# Design review: a minibinder against a mitochondrial inner membrane protease subunit

The target, a mitochondrial inner membrane protease subunit from Pancrustacea: MNRITNVRIYARKCVGPSMEPTIYSDNIVFAEHLSAQFQKIKRGDIIITQSPFNPKHNICKRVIAIPGDKVRKGFFSQIVPKGHVWLEGDNKYNSFDSWNYGPVPQGLIRGRVVCRIWPLSQIKLLTNSTKSNV

The starting binder, 68 residues long: GLTVFPPIEDDNGNIYKQTTYSEEDEEGKLDLSAEFELVDSYTMSDEDLENYFELARKLQEKAETVEV

Co-folded model of the target and the binder:
Amino acid sequence: MNRITNVRIYARKCVGPSMEPTIYSDNIVFAEHLSAQFQKIKRGDIIITQSPFNPKHNICKRVIAIPGDKVRKGFFSQIVPKGHVWLEGDNKYNSFDSWNYGPVPQGLIRGRVVCRIWPLSQIKLLTNSTKSNV
Amino acid sequence: GLTVFPPIEDDNGNIYKQTTYSEEDEEGKLDLSAEFELVDSYTMSDEDLENYFELARKLQEKAETVEV
Repeated sequence: MNRITNVRIYARKCVGPSMEPTIYSDNIVFAEHLSAQFQKIKRGDIIITQSPFNPKHNICKRVIAIPGDKVRKGFFSQIVPKGHVWLEGDNKYNSFDSWNYGPVPQGLIRGRVVCRIWPLSQIKLLTNSTKSNV
Repeated sequence: GLTVFPPIEDDNGNIYKQTTYSEEDEEGKLDLSAEFELVDSYTMSDEDLENYFELARKLQEKAETVEV
């Protein structure tokens, strides 16, 4: 019998538009910290990290690139340095992310988002969404 | 054991039911722990639904915000 193992999870109330349509403002999400603790963060994961520009706040974004990956926009390109990740919001028209503040040190990552749990009509597993949502 | 999580469905249509649950208020944060197991089917009872809304109410009051 397959089971999702016992994992300490924590809830966060989301505020802002940058992860639409994946996460809307006022959604409640559950996250786990083990993936961050053991450095198992992968491309496509949705993560909660300390803000690199406002250290008293946490932000939630998607990992688009990991060390060694190339990110490119127009003529600009960059290789993600060791120990960093490249973060972007799913709402490409309204996101303040690595295009604004650059790659983010992995040490700032606090957890990985697992699912939306509120409201009832929007309950959904959000892990590894690349299987169905690229 | 209190059942508070609705069934969670993955992309393949597998349904996971909560098997364990605990919560602990730690330094002003609500810490949760839960286990789930794969099941063939699961239907929420009225009691399960009431527990879910009570958890949601608690989380809306206590959960920290995150900027998205």

The site has three parts. The binder's C-terminal stretch pairs with the backbone of target Lys13, Val15, Asn58 and Cys60. Its helix and first two strands cover a hydrophobic surface that includes target Ile28, Phe30, Ile117, Trp118 and Leu125. Its fourth strand runs along the target's N-terminal segment, from Asn2 to Ile9.

All structures and binding effects described here are computed predictions, with no laboratory measurement behind them. Each variant is built on, and compared with, the best binder so far, called the reference.

## F36H, L49I, A56G and E67Q

The first variant combines F36H, L49I, A56G and E67Q, and the predicted verdict is weaker binding. Three hydrophobic contacts fade: binder position 36 with target Ile4, 49 with Leu120, and 56 with Trp118. Binder Gln67 keeps the glutamate's backbone hydrogen bonds, so lost packing is the likelier cause, though no edit is isolated.

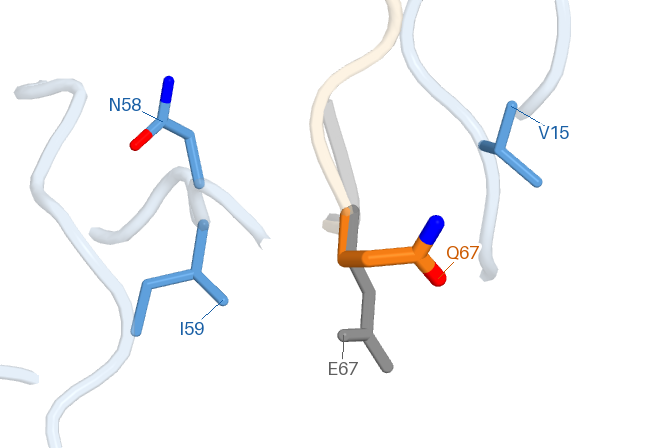
E67Q, with the old side chain in gray, the new one in orange, and target Val15, Asn58 and Ile59 in blue. Only one of the repeated predictions is pictured each time, with dashes for its possible hydrogen bonds; the text follows the consensus of the predictions, so the two can differ.

## D11N and L38F

For the modelled complex, D11N with L38F is an affinity-reducing change. Binder Asn11 gains a hydrogen bond to target Lys124, but binder Phe38 only rests against target Asn2, where leucine made a backbone hydrogen bond. Looser pairing at the end of the fourth strand may outweigh the gain.

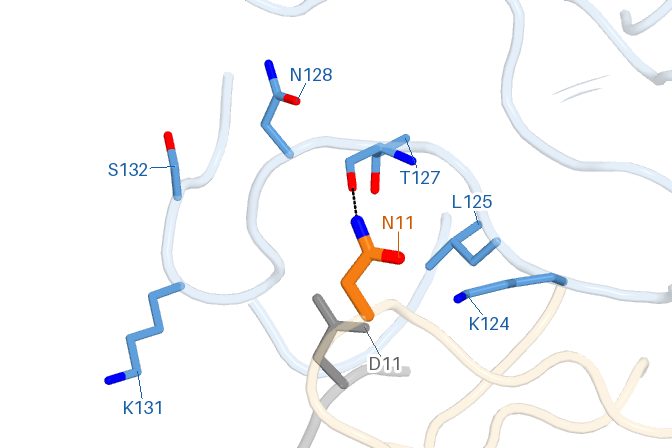
D11N beside target Lys124, Asn128 and Lys131.

## E64P

The E64P substitution reduces predicted affinity for the target. In the loop before the binder's last strand, proline preserves the packing against target Arg12 and the backbone hydrogen bond to Lys13. Being uncharged, it cannot keep the salt bridge to Arg12, which plausibly explains the cost.

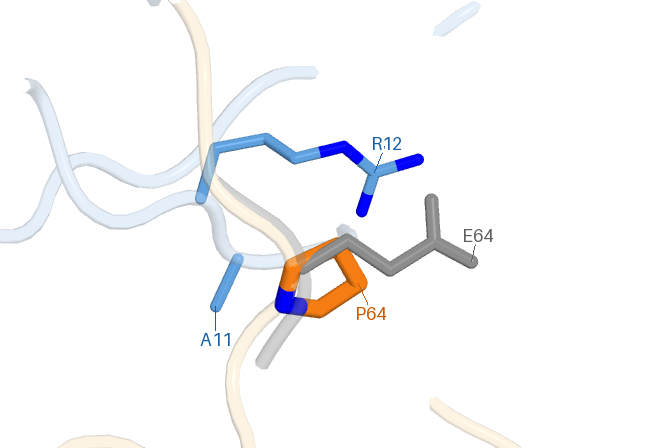
E64P beside target Ala11 and Arg12.

## D31N, F36Y, Y52F and A63V

Given D31N, F36Y, Y52F and A63V, the variant is expected to bind far less well than the reference. It cannot be placed reliably on the target, so its contacts are unknown. The edits remove the charge that paired binder Asp31 with target Arg8, and the hydroxyl through which binder Tyr52 bonded to the target backbone. Any of the four could contribute.

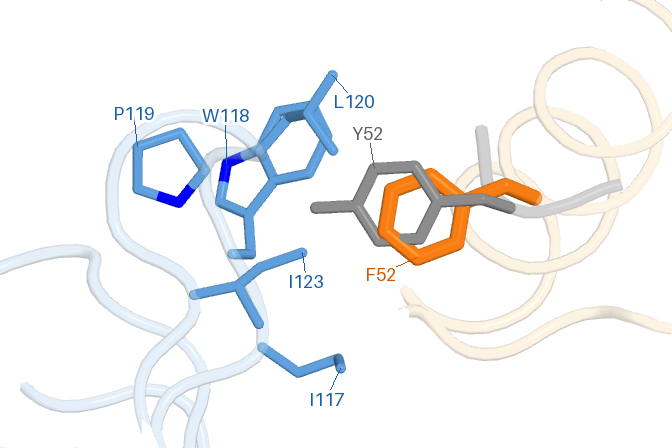
Y52F, laid onto the reference's pose, with target Ile117, Trp118, Leu120 and Ile123.

## G1S and V68I

In this model, G1S and V68I appear to leave binding about where it was. Binder position 1 has no lasting contact either way. Binder Ile68 reaches target Ile23 and Tyr24 but gives up the hydrogen bonds to Ser18, possibly an even trade. The starting design remains the reference.

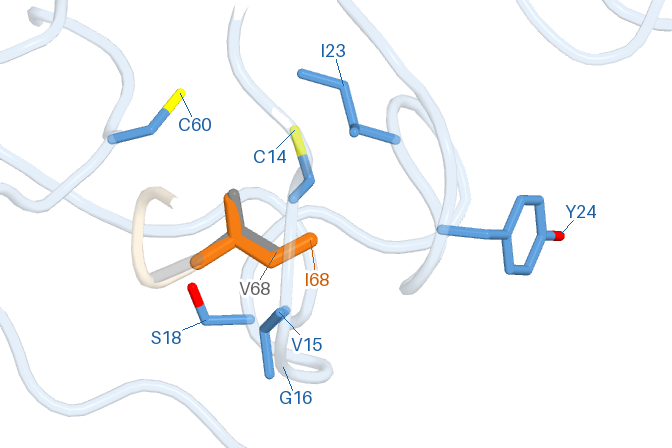
V68I among target Cys14, Ser18, Ile23 and Tyr24.

## L59Y

The edit is L59Y, and the computed verdict is strongly destabilizing for binding. In the reference, Leu59 on the binder's helix nestles against target Ala11, Ile28 and Phe30. With tyrosine, no dependable bound arrangement emerges. A rigid ring with a polar tip is probably a poor fit for this hydrophobic space.

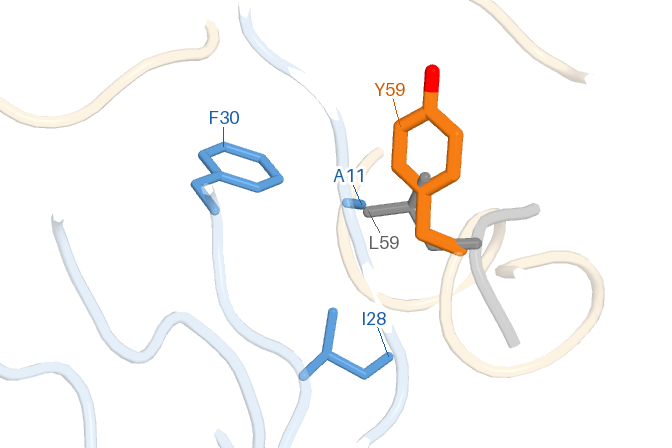
L59Y with target Ala11, Ile28 and Phe30.

## I8L, L38E, A56I and E64P

Together, I8L, L38E, A56I and E64P are predicted to be an affinity-enhancing change, and all four enter the reference. Binder Leu8 adds target Cys115 to its contact with Leu125, and binder Ile56 covers target Ile117 as well as Trp118. Binder Glu38 adds a hydrogen bond to target Asn2 while keeping its backbone pairing.

Binder Pro64 again lacks the salt bridge to target Arg12. Because that edit is unfavorable alone, the gain probably comes from among the other three.

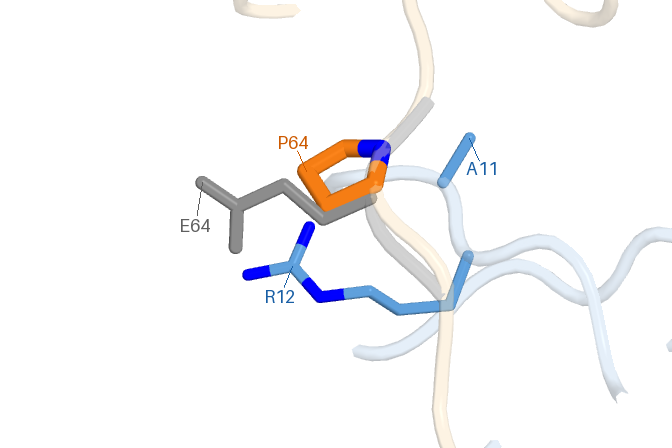
E64P in this variant, with target Ala11 and Arg12.

## D11H and L32E

The D11H and L32E substitutions reduce modelled affinity. In the new reference, binder Asp11 forms a salt bridge with target Lys124, which histidine loses. Binder Glu32 still pairs with target Ile9 but no longer meets Phe30, and it brings a charge to a nonpolar surface. Either edit could account for the decline.

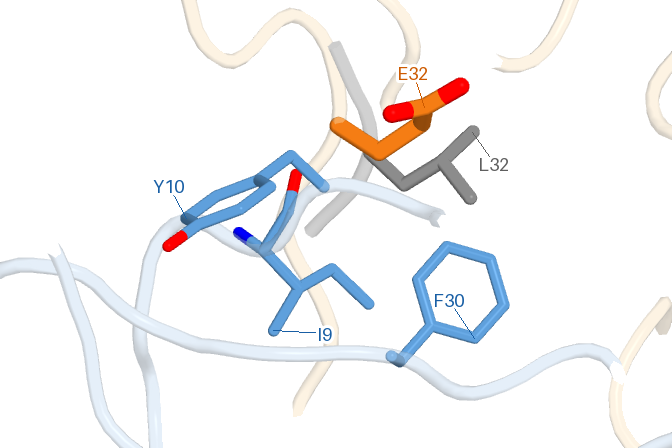
L32E beside target Ile9, Tyr10 and Phe30.

## A34I

Given A34I, the variant is expected to surpass the reference in binding by a wide margin, and it takes over that role. Binder Ala34 only grazed the target, whereas Ile34 lies against target Ile9 and Phe30 and forms a backbone hydrogen bond with Val7.

Contacts also appear between binder Leu8 and target Ile123, binder Tyr16 and target Thr130, and binder Gln18 and target Phe30. This suggests that the benefit lies in a better-seated sheet as well as in the side chain itself.

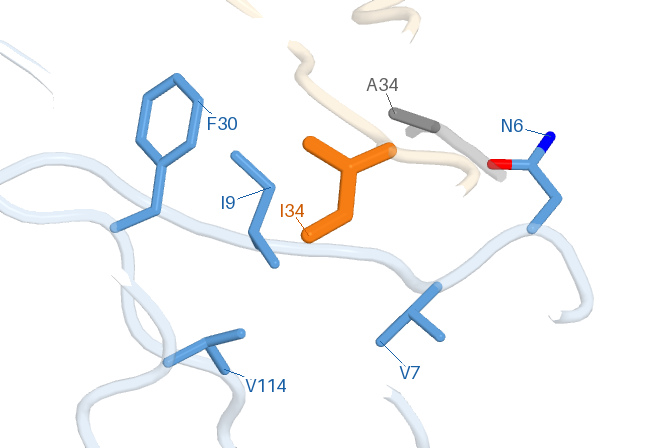
A34I among target Val7, Ile9, Phe30 and Val114.

## Y52F and V66Y

In this model, Y52F and V66Y appear to leave the binder worse at binding. Binder Phe52 retains its packing but has no hydroxyl for the backbone of target Ile117. Binder Tyr66 gains hydrogen bonds to target Arg12 and Asn58 while losing Cys14 and Ile59, and neighboring binder Glu67 loses its backbone bond to Asn58. Both the missing hydroxyl and a disturbed last strand are plausible causes.

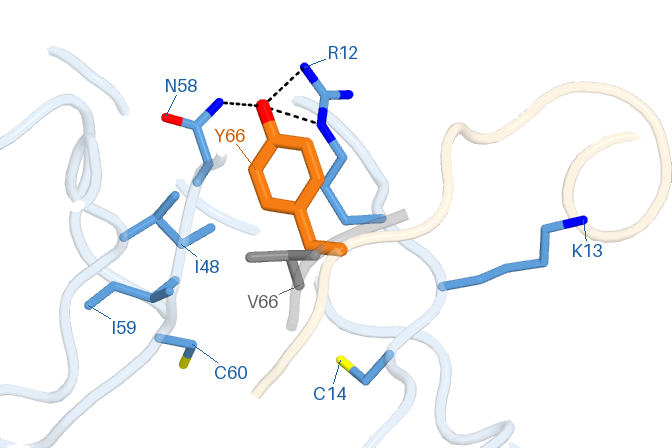
V66Y among target Arg12, Cys14, Ile48 and Asn58.

## L32A

For L32A, the predicted verdict is destabilizing for binding. Binder Ala32 still touches target Ile9, but their backbone hydrogen bond disappears, and binder Gln18 and Leu59 both lose target Phe30. Leucine's nonpolar bulk seems to help hold this region in place.

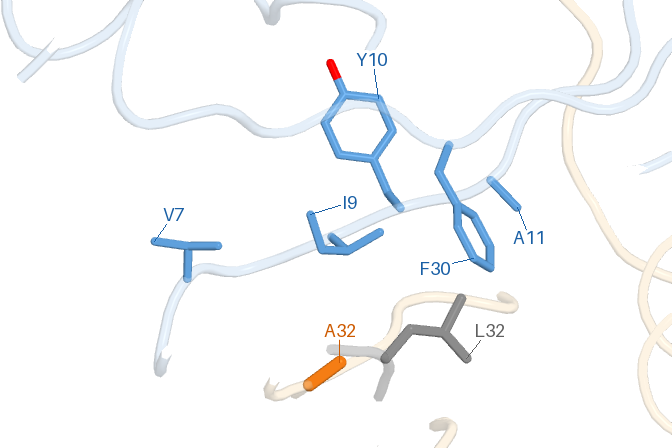
L32A beside target Val7, Ile9 and Phe30.

## F5S, E35D, A63I and E67D

In the computed complex, F5S, E35D, A63I and E67D amount to a roughly affinity-neutral change and are not kept. Binder Ser5 gives up target Phe30 and Ile117, while binder Ile63 extends to target Arg12, Lys13 and Ile28. Binder Asp35 exchanges a salt bridge to target Arg3 for contacts with Thr5 and Asn6, and binder Asp67 trades packing on target Ile59 for a hydrogen bond to His57. Gains may be masking losses.

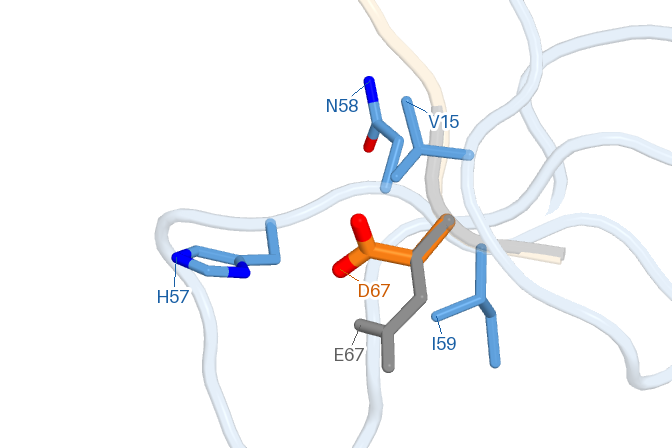
E67D with target Val15, His57, Asn58 and Ile59.

## D31I

The D31I substitution is about neutral for predicted affinity, so the reference stands. Binder Ile31 replaces the salt bridge to target Arg8 with packing against the same residue, which suggests that this charge pair is dispensable.

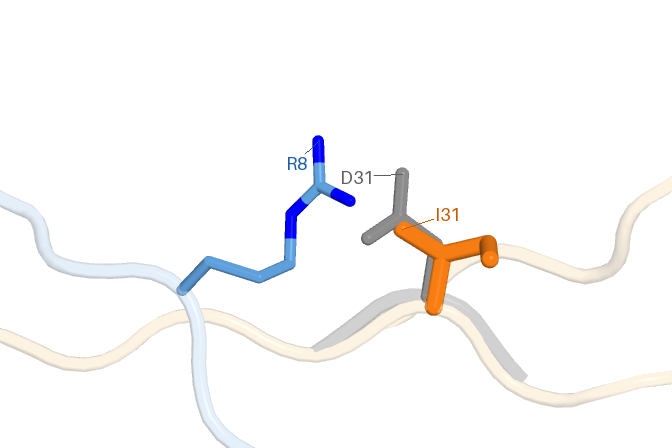
D31I beside target Arg8.

## Q18M and I34A

Given Q18M and I34A, the variant is expected to bind better than the reference, and it replaces it. Met18, on the binder's third strand, keeps target Phe30 and also reaches Cys115, a nonpolar setting that suits methionine. Binder Ala34 loses Phe30 but retains the packing on target Ile9 and the backbone bond to Val7.

Since I34A undoes A34I, this design differs by Q18M alone from the earlier reference that carried Ala34. That comparison credits methionine, which may be another way to seat the same sheet.

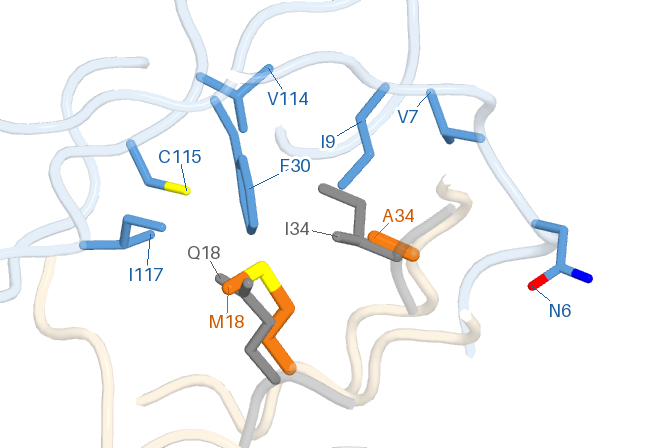
I34A and Q18M with target Val7, Ile9, Phe30 and Cys115.

## P64Q

In this model, P64Q appears to leave the binder no better or worse at binding, and proline stays. Binder Gln64 adds a hydrogen bond to target Arg12 and keeps the backbone bond to Lys13. A neutral amide cannot restore the original salt bridge, which may be why little changes.

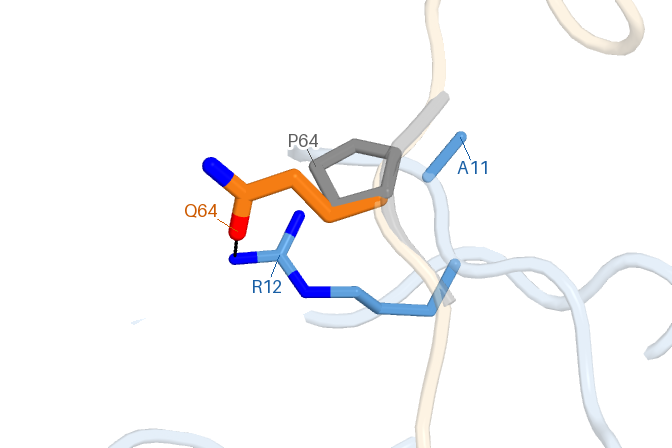
P64Q beside target Ala11 and Arg12.

## E9D, D31A, E37A and F53I

This variant carries E9D, D31A, E37A and F53I, and the predicted verdict is roughly neutral, so none is adopted. Binder Asp9 keeps a backbone bond to target Leu125, and binder position 37 remains peripheral. Binder Ala31 loses target Arg8 and binder Ile53 loses target Trp118, suggesting that neither contact is essential.

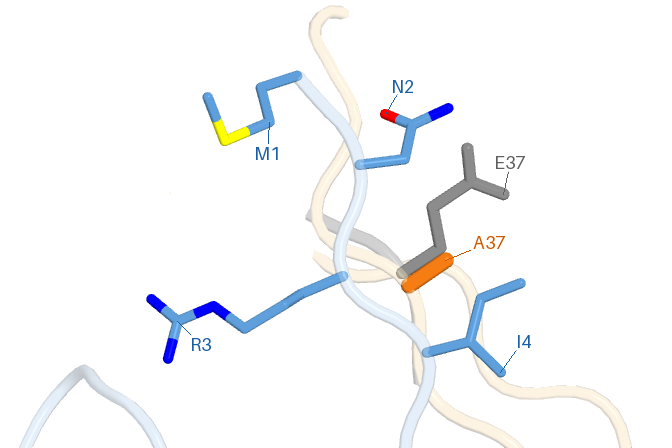
E37A near target Asn2, Arg3 and Ile4.

## S33T

For the modelled complex, S33T is essentially affinity-neutral and is not retained. Binder Ser33 rests against target Arg8, whereas threonine only skims the stretch from Asn6 to Ile9. This side chain seems to contribute little.

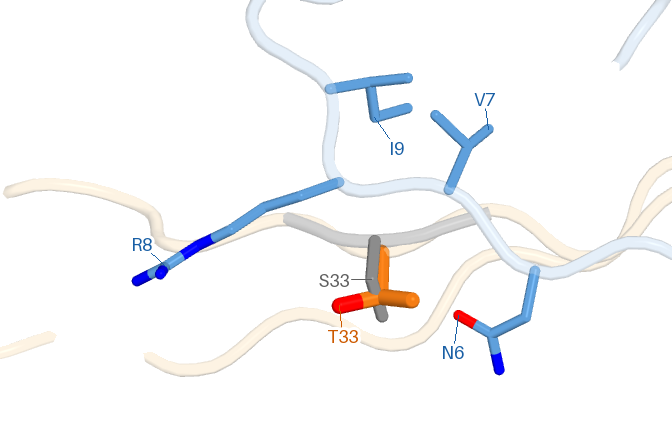
S33T along target Asn6, Val7, Arg8 and Ile9.

## A63W

The A63W substitution reduces computed affinity. Binder Ala63 fits against target Ala11, but tryptophan leaves that contact and merely brushes Lys13. Nearby, binder Leu59 loses target Ile28, and binder Gln60 loses its hydrogen bond to target Lys13. The large ring probably displaces the end of the helix.

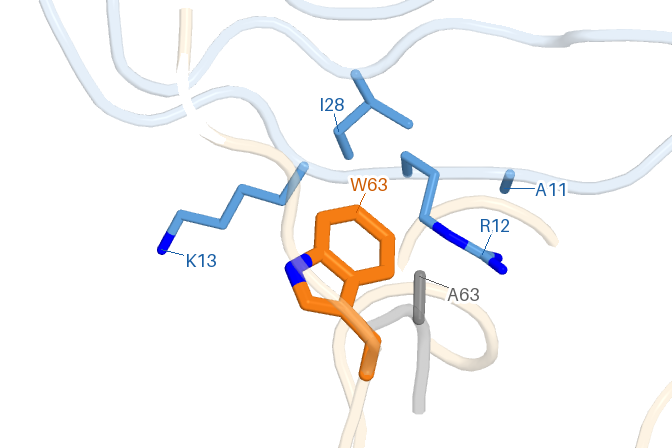
A63W with target Ala11, Lys13 and Ile28.

## V66M

Given V66M, the variant is expected to roughly equal the reference in binding, and valine stays. Binder Met66 loses target Cys14, Asn58 and Ile59 but gains Cys60. It keeps the packing on target Arg12 and Ile48 and the backbone bonds to Lys13 and Val15, which may be enough.

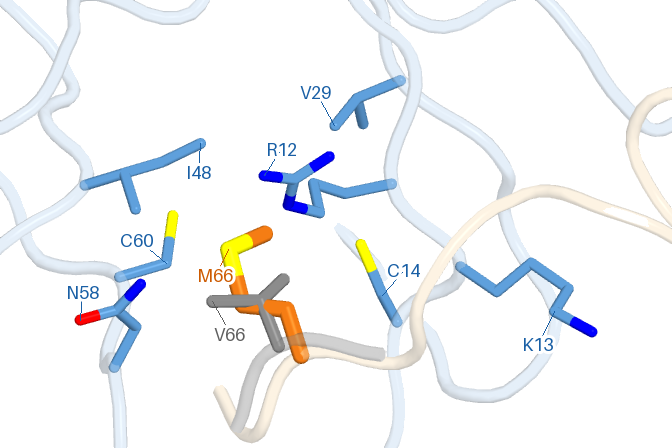
V66M among target Arg12, Cys14, Ile48 and Cys60.

## The design with I8L, Q18M, L38E, A56I and E64P

The best design overall comes from the Q18M and I34A variant: GLTVFPPLEDDNGNIYKMTTYSEEDEEGKLDLSAEFEEVDSYTMSDEDLENYFELIRKLQEKAPTVEV

It is predicted to bind far better than the starting design, with a confidently modelled interface.

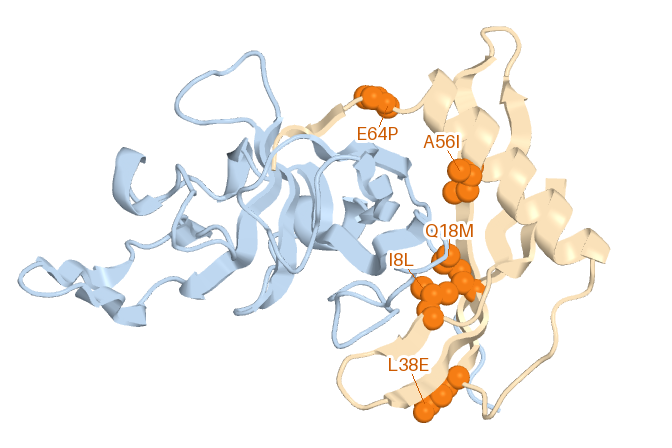
The whole final complex, with the target pale blue, the binder pale orange, and side chains that differ from the start as orange spheres.

## What this target wants from a binder

The predictions favor broad nonpolar coverage of target Ile9, Phe30, Cys115 and Ile117. The clearest gains come from methionine at binder position 18 or isoleucine at 34, although the two are untested together. Binder Leu32 and Leu59 are worth preserving. Binder Leu8 and Ile56 fit the same pattern but, like Glu38, have support only as part of a group.

They also favor intact backbone pairing: binder positions 32 and 34 with target Ile9 and Val7, and binder positions 64 to 68 with target Lys13, Val15, Asn58 and Cys60. Valine or methionine serves at binder position 66, and valine or isoleucine at 68.

Among the binder's polar residues, Tyr52 and Asp11 are sensible to keep, though neither is edited alone. Glutamate at 64 is favored over proline in the only direct comparison, even though the final design carries proline. Binder positions 31, 33, 37 and 53 appear tolerant.

The predictions argue against large aromatic rings at binder positions 59 and 63, and against shrinking Leu32. With less certainty, they also disfavor a charge at 32, glycine at 56 and tyrosine at 66.